# Tuning an antibody against a Tolumonas sulfur-relay protein

An aspartate juts from a helix of tRNA 2-thiouridine synthesizing protein B, from Tolumonas, and the third heavy-chain loop of an antibody Fv gathers around it. What happens as we mutate that antibody? All structures here are predictions, and every verdict on binding comes from scoring their interfaces, with nothing measured in a lab.

The target: MLHVISSSPFAQTTLQNCLEFMQSDDQLVLVQDAVIATAVDKWSSILGNREVYVLHEDLQARALKAKVGKIITMEGYVDLVVTYGSPLCW

The starting antibody: VH: EVQLVESGGGLIQPGGSLRLSCVVSGFIISSAFVSWIRQAPGKGLEWVSVIDPDGKTYYADSVKGRFTISRDSSQNTLYLQMNSLRAEDTAVYYCARSSSRYPAWGQGTLVTVSS VL: DIQMTQSPSPLSASVGDRVTITCQASQDIHDHVNWYQQKPGKAPKLLIHDASILKAGVPSRFSGSGSGTDFTFTISSLQPEDIATYYCQQHLYYPRTFGGGTKVEIK

Computed backbone of the complex, before any changes:
């Protein structure tokens, strides 16, 4: 299953709730304000060994550099939806 | 089955205008990134333009201000309006679904810009 | 704009040879490189996406590697049907850009 988080983990609990809910073969995509989770030490450690996708466009718009995660574009996000089906958006 | 079929190529004089069409099937055009890529005879591939699912457009600098990408979702068709054509615009123009994993290309349509 | 410098061009090799083509990006593009094969009169065909992932149905003699700025495409044992022009393409930034192409010929 594909999970999409758009809110900052500093503003909402949605990322934490999603991580507690996800199964091991689920996929996680961080977009919009959620991309900060890949760029700060606290959340980079929590995301750790998990395969996490992070939207390039949203990192650039916020002048952030990801410490963890696989960088994808909007084209790459569309590819994930094709591969894994309609996302569960938090 | 994904298919993209280009049309509208031909011979045109410099300064002229031409509109290319690309009818797609096997996917909904408004759900994808769809683009034009061109290849001058005997030369390499050059990306020209893309329209994203939200309708946002991007252009190569070489065509910006002269070419306009658009789509008609009811006909599942992509367009390229080409104005102020130059000899260096001579190429085979491919319509493509832009994707890292699932690209699809048409067969191309030839545009020749010559006196 | 991201420059993609592809080498060699052209390339001659014998059937059975190992063929190596390289692309260098002008800035970090992570793994956002695709490799295409194009035969005369045909549209390009995707072989490898995201630097190293072989598209389903593509023979295993094709491979890719690299990240950051330096990327390598390899044919482990050249076959007659592999005569084509090969292109790298970056897909991280707009405009999308291609390498100049490598025409592979049989000696």

Numbering runs sequentially along each chain, with no antibody scheme applied. Antibody residues carry a VH or VL prefix, and unprefixed residues belong to the target.

The aspartate is D79, and it shares a helical surface with M74, E75, V78, V82 and T83. VH covers this patch, while VL reaches E75, H56 and the strand residues K70 and I71. In each round, a script mutates the baseline, meaning the best design so far.

## 1. What do VH D52S and VH S100A do together?

The pair is predicted to boost binding and enters the baseline. VH position 52, in CDR-H2, has no steady target contact before or after. In CDR-H3, VH A100 gives up serine's side-chain hydrogen bond to D79 but keeps the backbone one, and nearby VH S98 gains a hydrogen bond to E75. The loop may settle differently, though neither mutation can take sole credit.

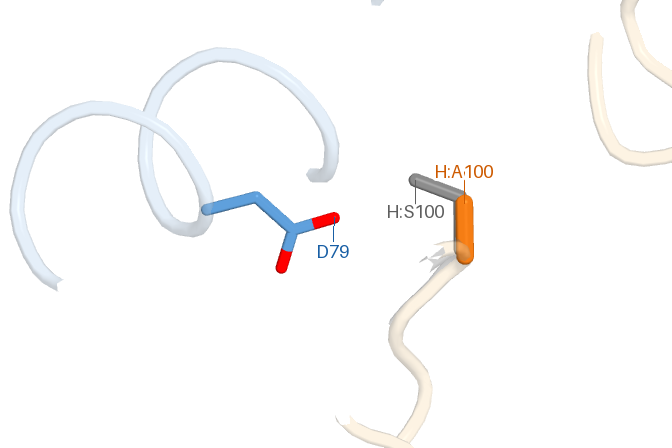
VH S100A beside D79, with the old side chain in gray, the new one in orange and target residues in blue. Only one of the repeated predictions is pictured each time, with dashes for its possible hydrogen bonds; the text counts only contacts that most of the models share.

## 2. How do VH F33N and VL Y93V fare?

They rank far lower and are dropped. In the baseline, VH F33 in CDR-H1 lies against M74, E75 and V78, while VL Y93 in CDR-L3 rests on H56. The mutant cannot be placed reliably on the target, so its contacts are unknown. Taking an aromatic ring off a largely greasy patch is a plausible cause.

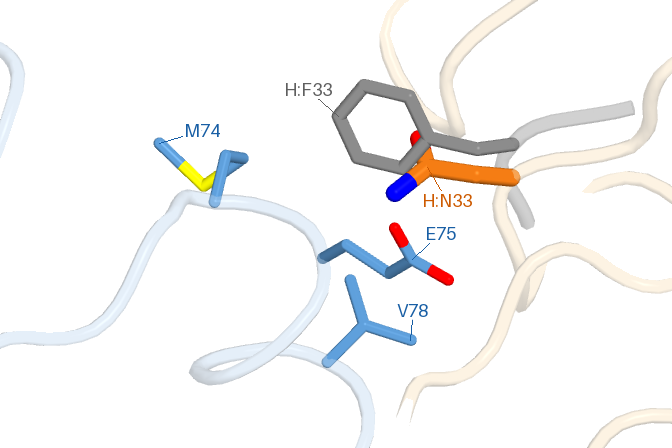
VH F33N with target residues M74, E75 and V78.

## 3. What happens with VH A100T?

The result is inferior by the score, so alanine stays. The backbone hydrogen bond to D79 survives, but VH S98 loses its bond to E75. Threonine branches close to the backbone and may nudge the loop out of its preferred shape.

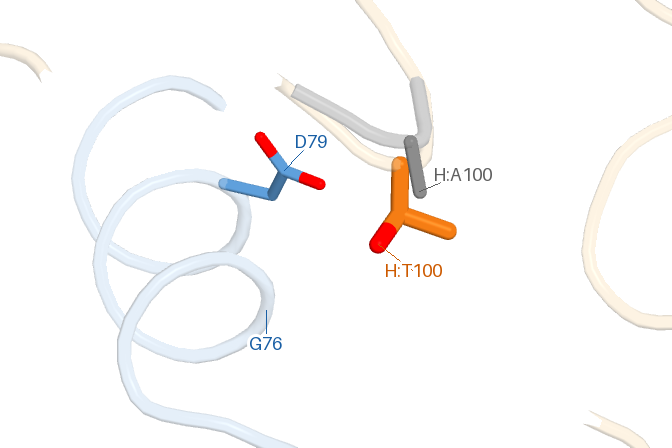
VH A100T near G76 and D79.

## 4. Where does VL L92Q land?

It ranks lower than the baseline. This CDR-L3 leucine sits against H56, and glutamine replaces that packing with a hydrogen bond to the same residue. An amide must give up bonds to water to make one at an interface, so the exchange may not repay the lost nonpolar contact.

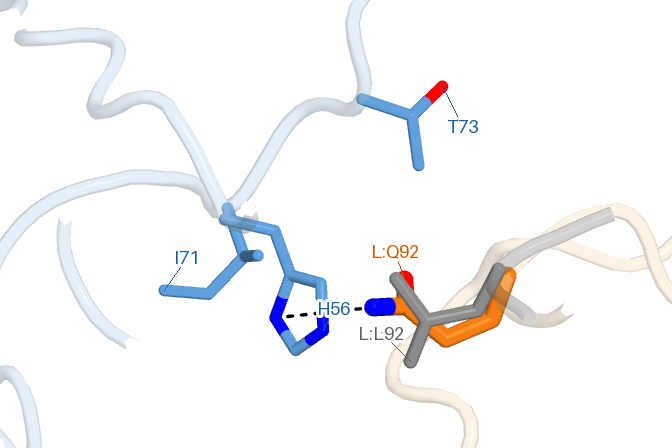
VL L92Q with H56, I71 and T73.

## 5. What about VH S99R with VL Y93R?

The predicted effect is strongly negative. VH S99 in CDR-H3 normally hydrogen-bonds to D79 and VL Y93 touches H56, but the mutant yields no trustworthy complex. Arginine might seem a natural partner for an acidic helix, yet it may be too bulky for the space serine occupies. This round cannot separate the two mutations.

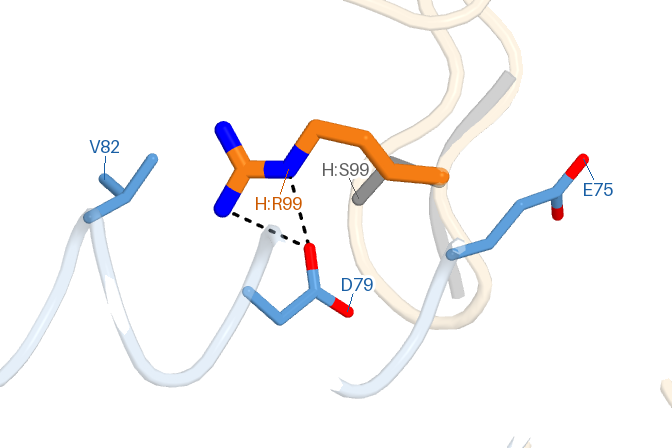
VH S99R alongside E75, D79 and V82.

## 6. How do VL D31W and VL R96K compare with the baseline?

Together they are predicted to diminish binding. In CDR-L1, VL D31 forms a salt bridge with K70, whereas tryptophan simply leans on K70 and I72. In CDR-L3, lysine preserves the salt bridge that VL R96 makes with E75. The missing charge pair is a natural suspect, although lysine's different geometry could also matter.

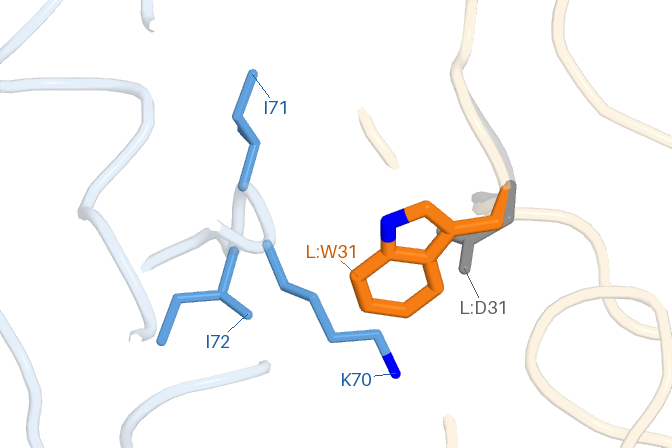
VL D31W next to K70, I71 and I72.

## 7. What does VH R101L change?

This design is superior by the score and becomes the baseline. Like arginine, the CDR-H3 leucine presses against D79 and hydrogen-bonds to it through the backbone. Arginine makes no salt bridge here, so its charge may be dispensable. The bond from VH S98 to E75 disappears, suggesting that it is optional too. The contacts alone do not explain the gain.

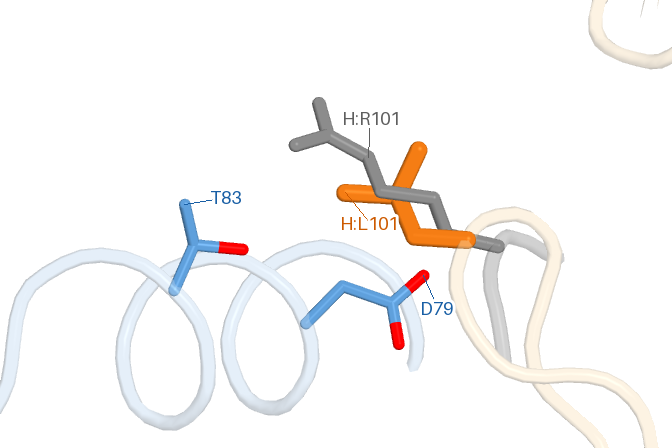
VH R101L with D79 and T83.

## 8. What comes of reverting with VH A100S?

The ranking hardly moves, and the baseline keeps alanine. Either residue makes the backbone hydrogen bond to D79, and serine's original side-chain bond does not return. This hints that VH D52S matters more in round 1, though the loop has since changed.

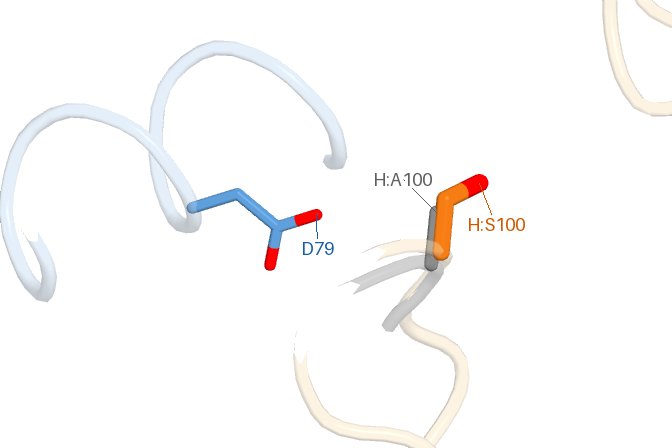
VH A100S beside D79.

## 9. How does VH S99E perform?

It is predicted to be severely damaging. Glutamate lies against E75 and V78, abandoning serine's hydrogen bond to D79. VH L101 also loses its backbone bond to D79, and VH Y102 loses both its contact with D79 and its hydrogen bond to T83. A longer, negative side chain near two target acids probably displaces the loop.

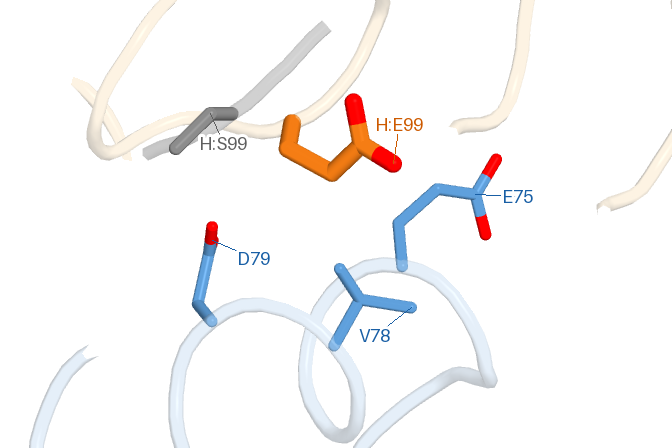
VH S99E among E75, V78 and D79.

## 10. What is the effect of VL Y93A?

The mutation is predicted to be tolerated, with no clear change, and is not adopted. Tyrosine's contact with H56 vanishes and alanine makes no lasting replacement, so the ring apparently contributes little. That shifts suspicion in rounds 2 and 5 toward the VH mutations, although valine and arginine need not behave like alanine.

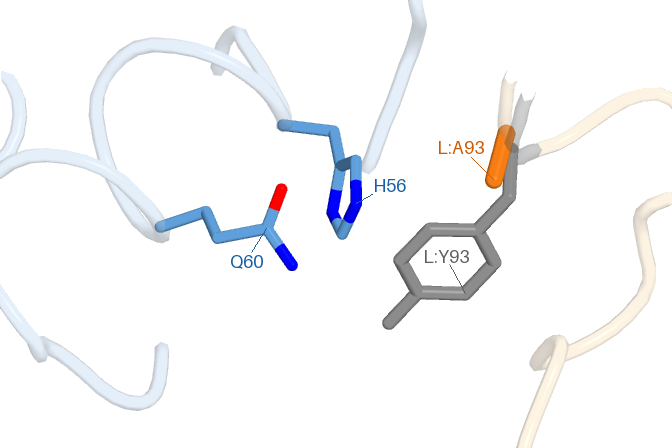
VL Y93A with H56 and Q60.

## 11. What follows from VH Y102K and VL D31G?

The combination is far inferior by the score. VH Y102 in CDR-H3 spans D79 and V82 and hydrogen-bonds to T83, while lysine only grazes V82. Glycine removes the salt bridge from VL D31 to K70. Elsewhere, VL Y94 loses its hydrogen bond to E75, and VH L101 picks up contact with V82. Loosening both the helix and strand contacts probably outweighs that addition.

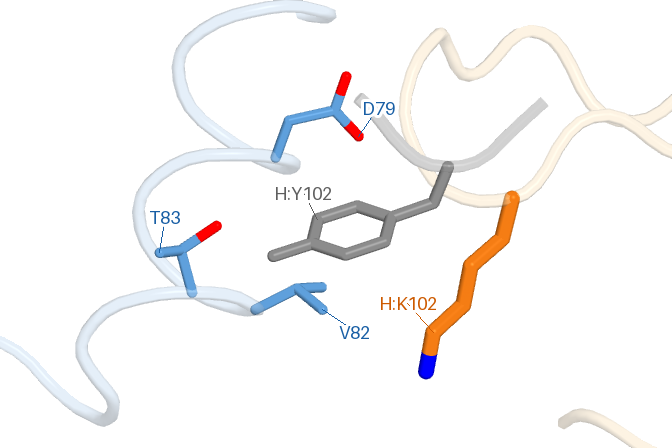
VH Y102K near D79, V82 and T83.

## 12. How does VL H32L turn out?

Its predicted effect is positive, and it joins the baseline. Histidine in this CDR-L1 position touches I71 and hydrogen-bonds to its backbone. Leucine keeps only the packing, but VL D50 in CDR-L2 now meets K70 and forms a salt bridge. The benefit may therefore be indirect, with leucine letting a neighboring charge pair close up.

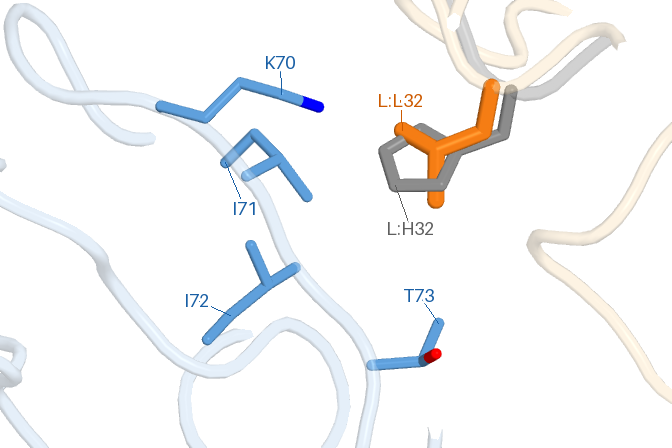
VL H32L with K70, I71, I72 and T73.

## 13. Where does VL H30N rank?

It comes out about level, so histidine stays. Both side chains rest against I71 from CDR-L1, suggesting that this contact does not require a ring.

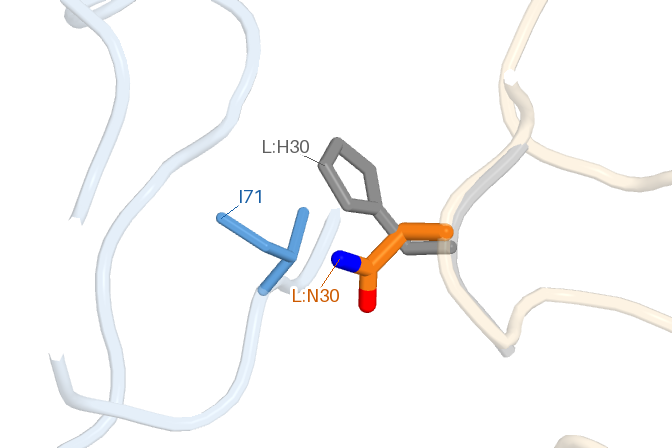
VL H30N next to I71.

## 14. What does VH S99N do?

It is predicted to diminish binding sharply. Asparagine still hydrogen-bonds to D79 and adds packing against it, but VL Y94 loses its bond to E75. These changes scarcely account for so large a drop. Taken with the arginine and glutamate results, it suggests that even modest extra bulk fits poorly here.

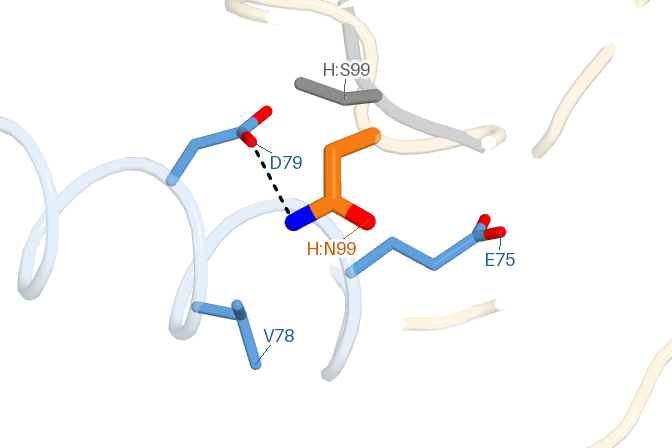
VH S99N with E75, V78 and D79.

## 15. How do VH S31G and VH Y102R play out?

This pair ranks lower. VH position 31, in CDR-H1, only brushes V78 with either residue. Arginine at VH position 102 keeps contact with V82 but lacks tyrosine's contact with D79 and bond to T83. Those losses seem the likelier cause, though neither mutation is tested alone.

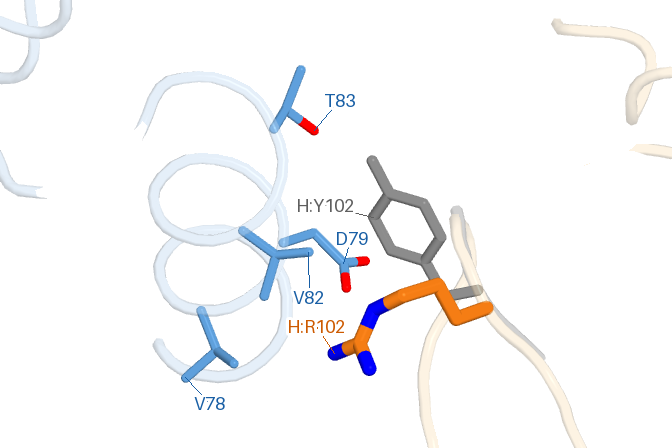
VH Y102R alongside V78, D79, V82 and T83.

## 16. What happens when VH S98K accompanies VL L32F?

The predicted effect is heavily negative. Locally, both gain contacts: lysine in CDR-H3 turns a glancing touch on E75 into packing and a salt bridge, and phenylalanine extends beyond I71 to I72 and T73. However, VH L101 loses its backbone bond to D79, and VH Y102 lets go of D79 and T83. One or both larger side chains may pry CDR-H3 from the helix.

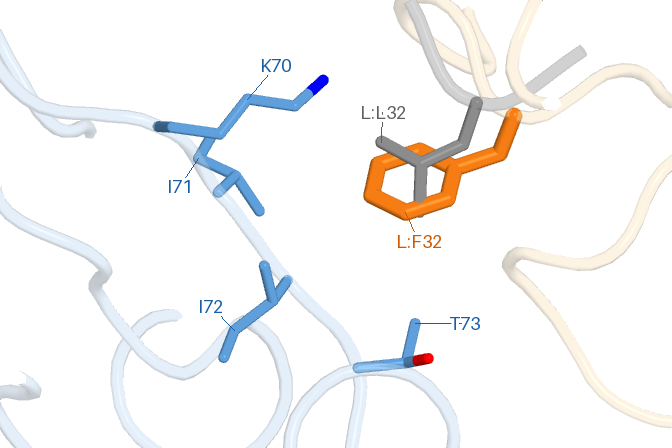
VL L32F beside K70, I71, I72 and T73.

## 17. What is the verdict on VH S99F and VL Y93H?

They are predicted to be very damaging. Phenylalanine trades serine's hydrogen bond for packing against V78, D79 and V82, while histidine merely skims H56 and Q60 where tyrosine rests on H56. VH L101 stops packing against D79, and VH Y102 loses its contacts with D79 and V82. The phenyl ring appears to take its neighbors' space.

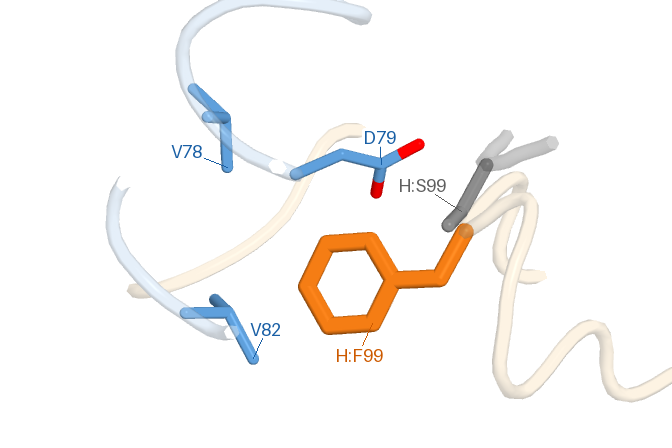
VH S99F with V78, D79 and V82.

## 18. How does VL Y94M compare?

The predicted effect is roughly neutral, and tyrosine is retained. Methionine in this CDR-L3 position barely reaches E75, where tyrosine makes a hydrogen bond. That bond seems expendable, so its loss alone is unlikely to explain rounds 11 and 14.

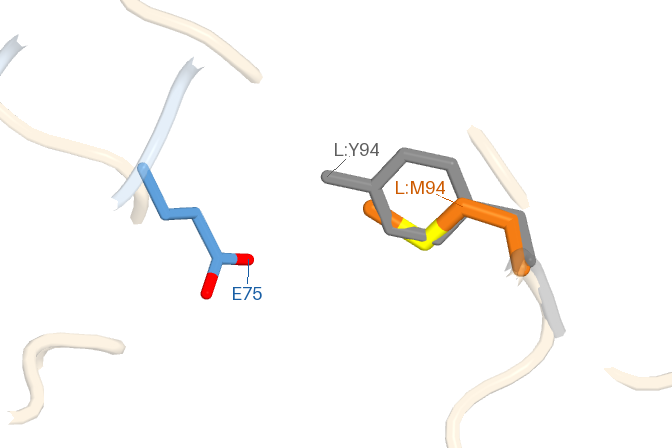
VL Y94M near E75.

## What does this target want from a binder?

The best design is the baseline from round 12, carrying VH D52S, VH S100A, VH R101L and VL H32L. It ranks far higher than the start, and its interface is predicted with confidence.

Its sequence: VH: EVQLVESGGGLIQPGGSLRLSCVVSGFIISSAFVSWIRQAPGKGLEWVSVISPDGKTYYADSVKGRFTISRDSSQNTLYLQMNSLRAEDTAVYYCARSSALYPAWGQGTLVTVSS VL: DIQMTQSPSPLSASVGDRVTITCQASQDIHDLVNWYQQKPGKAPKLLIHDASILKAGVPSRFSGSGSGTDFTFTISSLQPEDIATYYCQQHLYYPRTFGGGTKVEIK

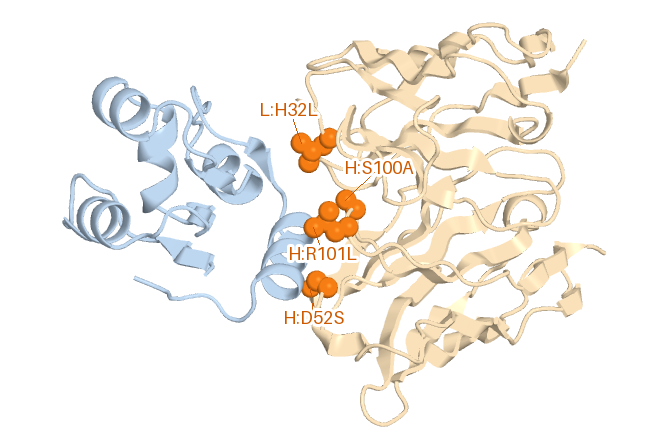
The whole final complex, with the target in pale blue, the antibody in pale orange and side chains that differ from the start as orange spheres.

The predictions favor a CDR-H3 fitted closely around D79. That means a small serine at VH position 99, alanine or serine at VH position 100, and leucine over arginine at VH position 101, with the last two positions bonding through their backbones. Aromatic VH F33 and VH Y102 appear to suit the surrounding helix, though the evidence comes from paired mutations.

On the light chain, the predictions favor leucines at VL positions 32 and 92, against I71 and H56. The best design also pairs acidic VL D31 and VL D50 with K70, and VL R96 with E75. VL positions 30, 93 and 94 look more forgiving.

Above all, the predictions argue against enlarging VH S99, or adding contacts at the expense of the loop's hold on D79 and T83.